The target was a calcineurin-like phosphoesterase from the Terrabacteria group.

Target sequence: MRVLFIGDVFGTLGQKALAKYLPKLKEEYKPNLIFLNGENIDKGFGISEKIYKDLMKQGISVVTMGNHTFRNKQLFEFIEGSNIIRPANYDESVPGNGYKTIKFNDEEVTVINLMGRVFMGDPLDNPFKIVDQILEHITSEHIFVDFHAEATSEKIALAHYLDGRVTAVVGTHTHVPTADAMTFPNGTMYITDIGMTGAKYGILGADVETQVNKFITGLRGRVVEEKEGPLQFNAVFIDTVTNKIKSINIYE

Starting nanobody, numbered sequentially along the chain: EVQLVESGGGVVQPGGSLRLSCAASGFDFDDYYMSWVRQAPGKGPEWVSWIMQLGPGKFYADSVKGRFTISRDNSKNTLYLQMNSLRPEDTALYYCARDDYDYDYFSFDYSSQGTLVTVSS

Predicted complex (target, then binder):
Amino acid sequence: MRVLFIGDVFGTLGQKALAKYLPKLKEEYKPNLIFLNGENIDKGFGISEKIYKDLMKQGISVVTMGNHTFRNKQLFEFIEGSNIIRPANYDESVPGNGYKTIKFNDEEVTVINLMGRVFMGDPLDNPFKIVDQILEHITSEHIFVDFHAEATSEKIALAHYLDGRVTAVVGTHTHVPTADAMTFPNGTMYITDIGMTGAKYGILGADVETQVNKFITGLRGRVVEEKEGPLQFNAVFIDTVTNKIKSINIYE
Amino acid sequence: EVQLVESGGGVVQPGGSLRLSCAASGFDFDDYYMSWVRQAPGKGPEWVSWIMQLGPGKFYADSVKGRFTISRDNSKNTLYLQMNSLRPEDTALYYCARDDYDYDYFSFDYSSQGTLVTVSS
């Protein structure tokens, strides 16, 4: 099967980039399934129901999340029964599911969302332990993991741990695409970070002046999305027949 | 002005119970994750419990699971910690904290001054 996995879609410019490039990529790559990390899509923090419905209309199959999953409170009202999954290694009291199994033709496909713990502040269970528990209960032919994490060593370690046990491990969160798309020795496809979709010149999607001032002064303030300018679009294309992963990196 | 004011600390015997409250003002309380943090004498801070904005979604440190319950009443802008089956090692300064919402990492931008909980016979 052919899968397109779109990296952290950030704010209004991320939504514009998605609307502009997804139709072209559908035509070029003819993906059977499209996955997207949506944890920043609503002005940098979480997702609204309106945006979710628009993603469904665009043919997104599963929306993965991250450390900003519930920053928009509206998600508490609609996550159940949706195609949104949230990090599986949050406590089980957190609404929604950490994985989703969908059908494509006669095959089952599972998407798992996990968060890293190194340099991440969230109160999380061990992702290595949680993924083992999930894998005990699924029999899907294809298993895709979005590992939303900061530390590259934790990302690479999880990918090695899952090598031969899952179809692909893709990293998200840092918003900067890595040049290391590869297939591991036992067949698992991997990239350390897909990168973000949104502002080309923002600071990881955020307004430049605000973020530069934060680093100069050490004073904290609200994060504001970069509102205008040229776009970037970062994704990976995964082909399970050839067992290859390819980066897609578009800069205007 | 953001204010967090805690209450309910005191001296209690092992096996006893206390309920801490944290009154919030100066911000939209139901927009924020809230936490309880404790610091025992001569030790660093320990993240005790955490709750998402609307109440579903909670975390407990392993040391307090099954004994402590975090809750919030958004109509009263108040955070709670129910502490049952208290042990001497629960003796600490307890304070509530508000999440910063920094897109880079989870952190606290405001905290209360703290209320002392002493568990001794």

All structures and binding effects here were computed with a model, and none was measured.

The first mutant carried Y33→R, and the modelled interface improved. The binder's tyrosine had rested against target R71, whereas the arginine formed a salt bridge with target D122. Binder D102 also picked up salt bridges to target R71 and R222 and gave up one to K214, while binder D99 lost its bridge to R71. A positive side chain within reach of D122 probably suited this spot, though the rearranged charge pairs may have contributed. This mutant became the template.

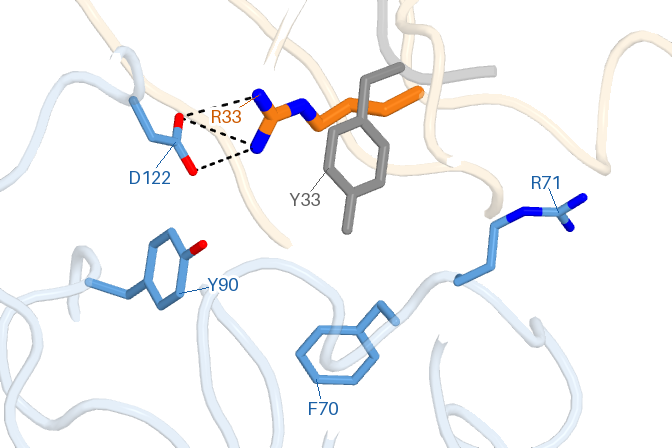
Y33→R, with the old side chain in gray, the new one in orange, and target F70, R71, Y90 and D122 in blue. Here and below, any dashes link polar atoms that lie close in one sampled model; only those that persist from model to model count as bonds in the text.

R33→H with Y101→L came out behind in the prediction. Histidine, shorter than arginine and mostly neutral, only grazed target D122, and the salt bridge disappeared. Leucine at 101 lay against target R71 as the tyrosine had, and added a hydrogen bond through its backbone. The lost charge pair seemed the likelier cause, although the two mutations were not separated. The template stayed as it was.

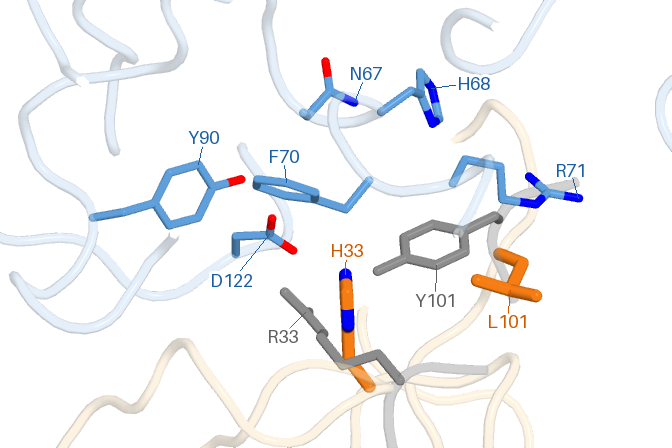
Y101→L and R33→H among target H68, F70, R71, Y90 and D122.

Together, D28→E, W50→A and Y103→Q were predicted to be advantageous. Neither acid at binder position 28 had a stable contact with the target. Alanine gave up the tryptophan's packing against target Y90 and P123, but binder F59 gained contacts with target Y90, D91 and V94, perhaps because it now had more room. At 103, a tyrosine lying along target R220, G221 and R222 gave way to a glutamine that hydrogen-bonded to the G221 backbone. No single mutation could be credited, and all three entered the template.

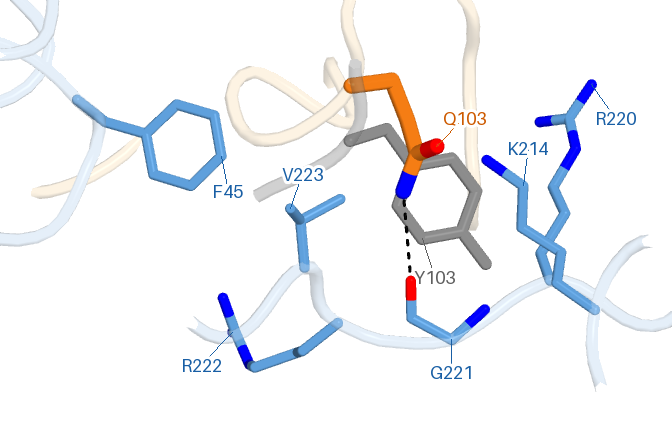
Y103→Q beside target K214, R220, G221 and R222.

With A50→M and Y101→D, the modelled interface improved. Methionine reached target P123, which alanine had not, plausibly filling some of the space left by tryptophan with a more flexible chain. Aspartate kept the contact with target R71 but lost the tyrosine's packing and hydrogen bonds at target H68 and F70. Elsewhere, binder M52 met target Y90, and binder F106 gained a backbone hydrogen bond with target M120 and contact with D122. These gains may have outweighed the losses at 101. Both mutations were carried forward.

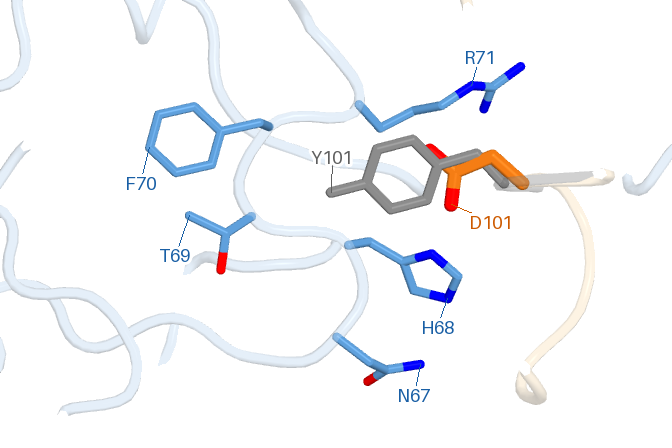
Y101→D and the target stretch from N67 to R71.

The pair Q53→F and D102→E was predicted to be severely damaging. Glutamine had hydrogen-bonded to the backbone of target F70, which a phenylalanine side chain cannot do, although the ring touched target F70, R71, K73 and F76. Glutamate at 102 preserved the salt bridge to target R71, reached F45 and hydrogen-bonded to the V223 backbone. The backbone bond between binder F106 and target M120 was also lost. The added packing apparently did not make up for the lost bonds, and neither mutation was kept.

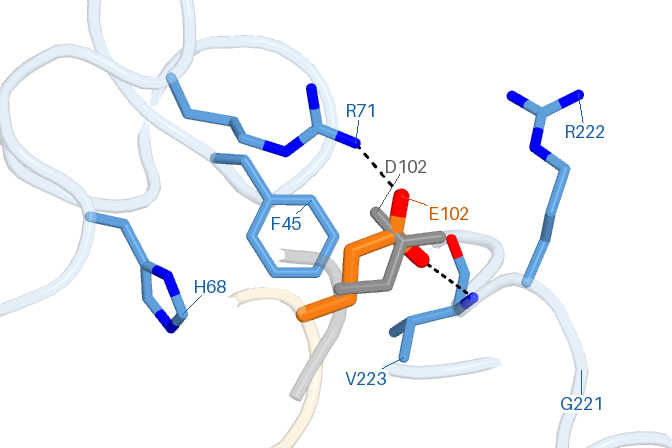
D102→E with target F45, H68, R71 and V223.

Next came L54→Y, F59→Y and D104→N, which fell far behind the template in the prediction. In the template, L54 had touched target K73 and F76, and F59 had sat against target Y90, D91, V94 and P123. Binder D104 had hydrogen-bonded to target H68 and leaned on H173. The model could not place the mutant reliably, so there were no new contacts to explain the result. It was discarded.

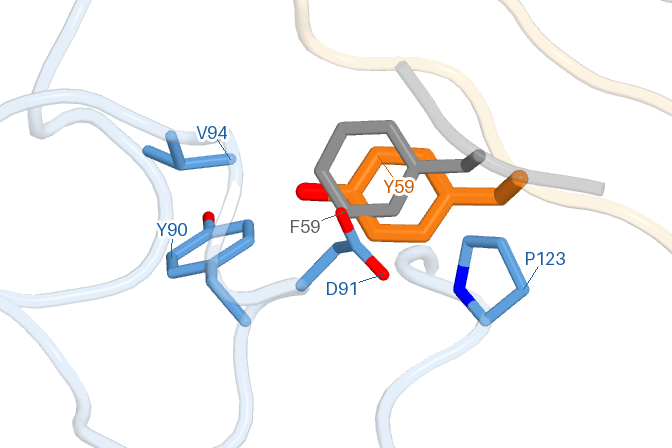
F59→Y shown with target Y90, D91, V94 and P123.

When P56→S was combined with F106→I, the modelled interface deteriorated. Serine still touched target P95, as proline had. Isoleucine stayed against target G121 and D122 but lost the phenylalanine's contact with P123 and its backbone hydrogen bond with M120. A β-branched side chain may have fitted this target loop less well, and removing proline may have loosened the binder's own loop. The template was retained.

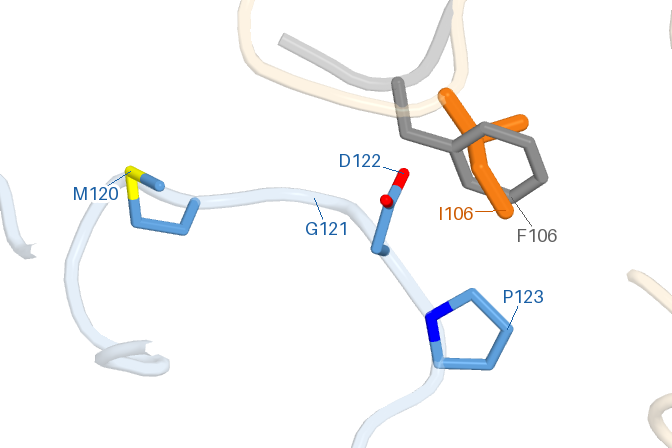
F106→I alongside target M120, G121, D122 and P123.

Q53→D, made alone, caused the modelled interface to deteriorate sharply. Glutamine had hydrogen-bonded to the target F70 backbone and rested on F76, while aspartate made only glancing contact with F70, K73 and F76. Binder F106 again lost its backbone bond with target M120. Aspartate is shorter and, like phenylalanine, lacks a side-chain hydrogen-bond donor, so both results suggested that this position needed to donate to the target backbone. Q53 stayed.

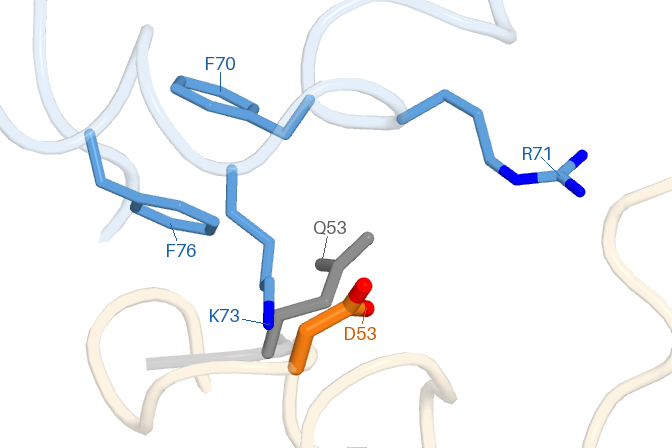
Q53→D near target F70, R71, K73 and F76.

A mutant combining G57→E, D101→S and D104→S came out far behind in the prediction and was dropped. The template's G57 had shared a backbone hydrogen bond with target S93, its D101 had touched target R71, and its D104 had engaged target H68 and H173. No trustworthy arrangement emerged for the mutant, leaving the cause open. Like the earlier mutant that could not be placed, it had lost D104, though other mutations accompanied that loss each time.

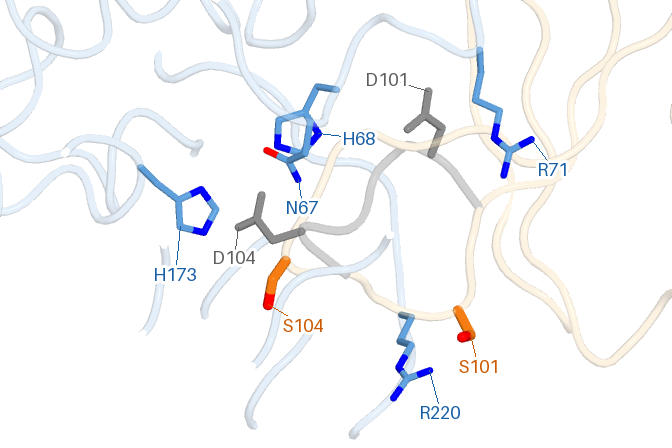
D104→S and D101→S with target H68, R71, H173 and R220.

On its own, D101→L was predicted to be tolerated, finishing about level with the template. Leucine lay against target R71 just as aspartate had and added a backbone hydrogen bond to it. A negative charge at 101 therefore appeared unnecessary, despite the nearby arginine. The template kept D101.

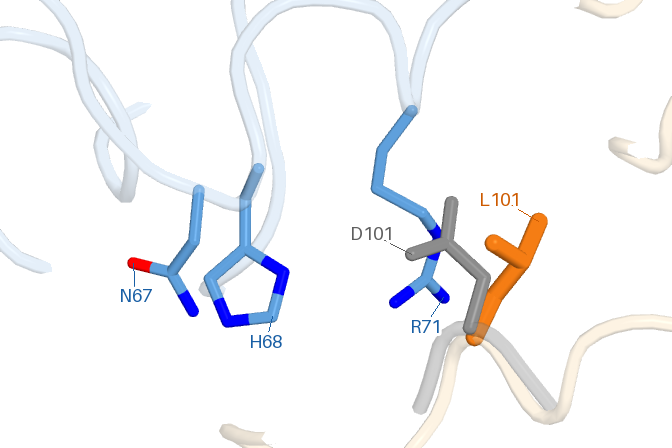
D101→L next to target N67, H68 and R71.

For R33→E plus F59→Q, the predicted effect was strongly damaging. Reversing the charge at 33 removed the salt bridge to target D122 and left glutamate without a lasting partner. Glutamine at 59 hydrogen-bonded to the backbones of target D91 and P123 but lost the ring's contacts with Y90 and V94. Binder M50 also came away from P123. A new salt bridge from binder K65 to target D125 evidently did not compensate, and both mutations were rejected.

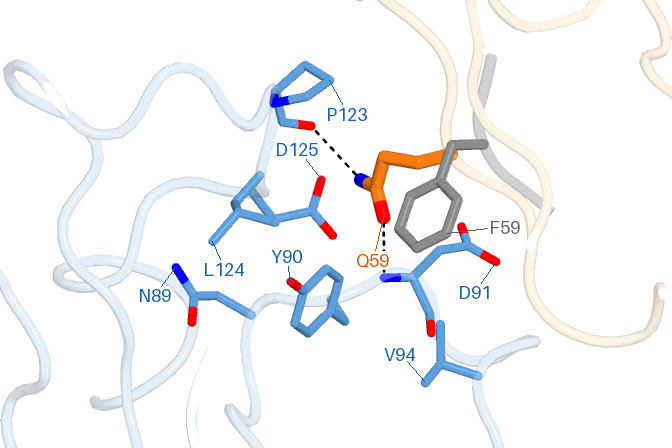
F59→Q amid target Y90, D91, V94, P123 and D125.

D101→K left the modelled interface essentially unchanged in quality. Lysine kept the packing against target R71 and made a backbone hydrogen bond to it, despite bringing two positive charges close together. Binder Q103 lost a hydrogen bond to target K214. Since acidic, aliphatic and basic residues fared alike, side-chain charge probably mattered little at 101. The template did not change.

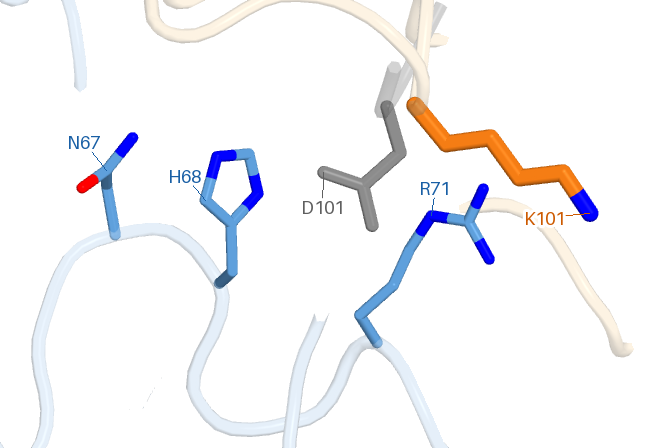
D101→K with target N67, H68 and R71.

The single mutation F59→H came out behind in the prediction. Histidine retained packing against target Y90, D91 and P123 and added a hydrogen bond to the D91 backbone, but it no longer touched V94. As with glutamine, a polar side chain gained hydrogen bonding and lost hydrophobic contact, which suggested that this patch preferred a nonpolar ring. F59 was kept.

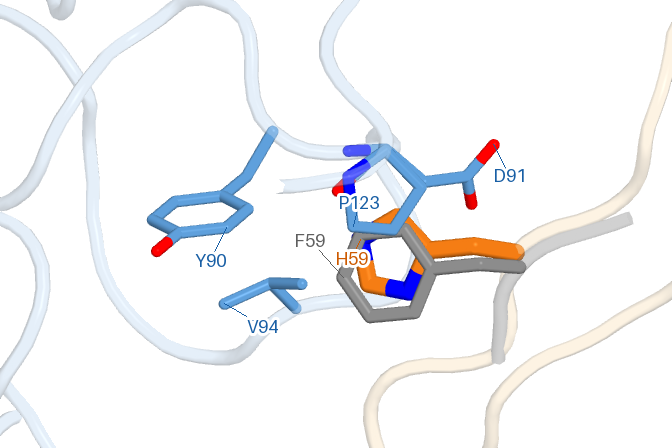
F59→H against target Y90, D91, V94 and P123.

After G57→V and D100→Y, the modelled interface deteriorated greatly. Valine touched target V94 and P95, but the backbone hydrogen bonds from binder positions 57 and 58 to target S93 both vanished, as did binder P56's contact with P95. Glycine may have allowed a close approach that a side chain obstructed. Tyrosine at 100 traded the salt bridge with target R220 for packing and hydrogen bonds at R71 and R222. Either mutation could have been responsible, and neither was adopted.

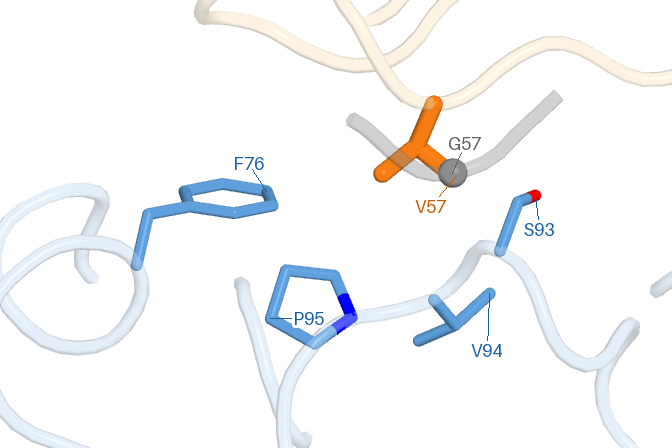
G57→V beside target F76, S93, V94 and P95.

The best design overall was the template carrying D28→E, Y33→R, W50→M, Y101→D and Y103→Q. It came out far ahead of the starting nanobody in the prediction, with a confidently modelled interface.

Final sequence: EVQLVESGGGVVQPGGSLRLSCAASGFEFDDYRMSWVRQAPGKGPEWVSMIMQLGPGKFYADSVKGRFTISRDNSKNTLYLQMNSLRPEDTALYYCARDDDDQDYFSFDYSSQGTLVTVSS

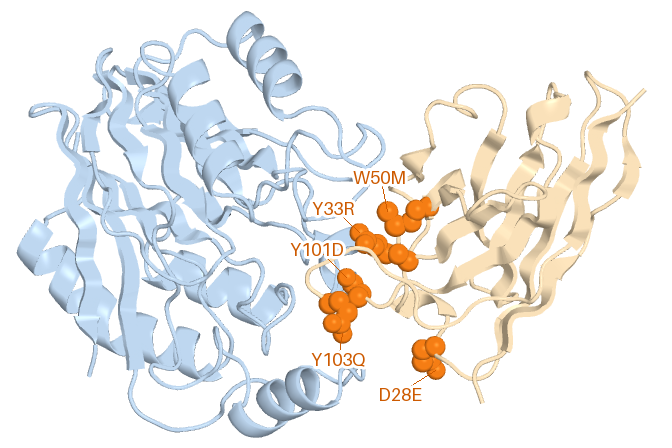
The whole final complex, with the target in pale blue, the binder in pale orange and the side chains that differ from the start as orange spheres.

Against this target, the predictions favored a binder that matched charges locally. That meant arginine at 33 for target D122, with acidic residues at 30 and 31 for target K73, at 100 for R220 and at 102 for R71, although those acids were never tested singly. Nonpolar packing came from binder F59, M50 and M52 around target Y90, V94 and P123, and from binder F106 along target M120 to P123. The favored designs also hydrogen-bonded to the target F70 backbone through glutamine at 53, and to target S93 through the backbone of glycine 57. Binder D104, facing target H68 and H173, seemed worth preserving on weaker evidence, while position 101 accepted aspartate, leucine or lysine.

The predictions argued most directly against aspartate at 53 and histidine at 59. Combined mutants also cautioned against removing the positive charge at 33, adding a side chain at 57 or replacing the ring at 106. New contacts repeatedly failed to improve the modelled interface when they came at the expense of these interactions.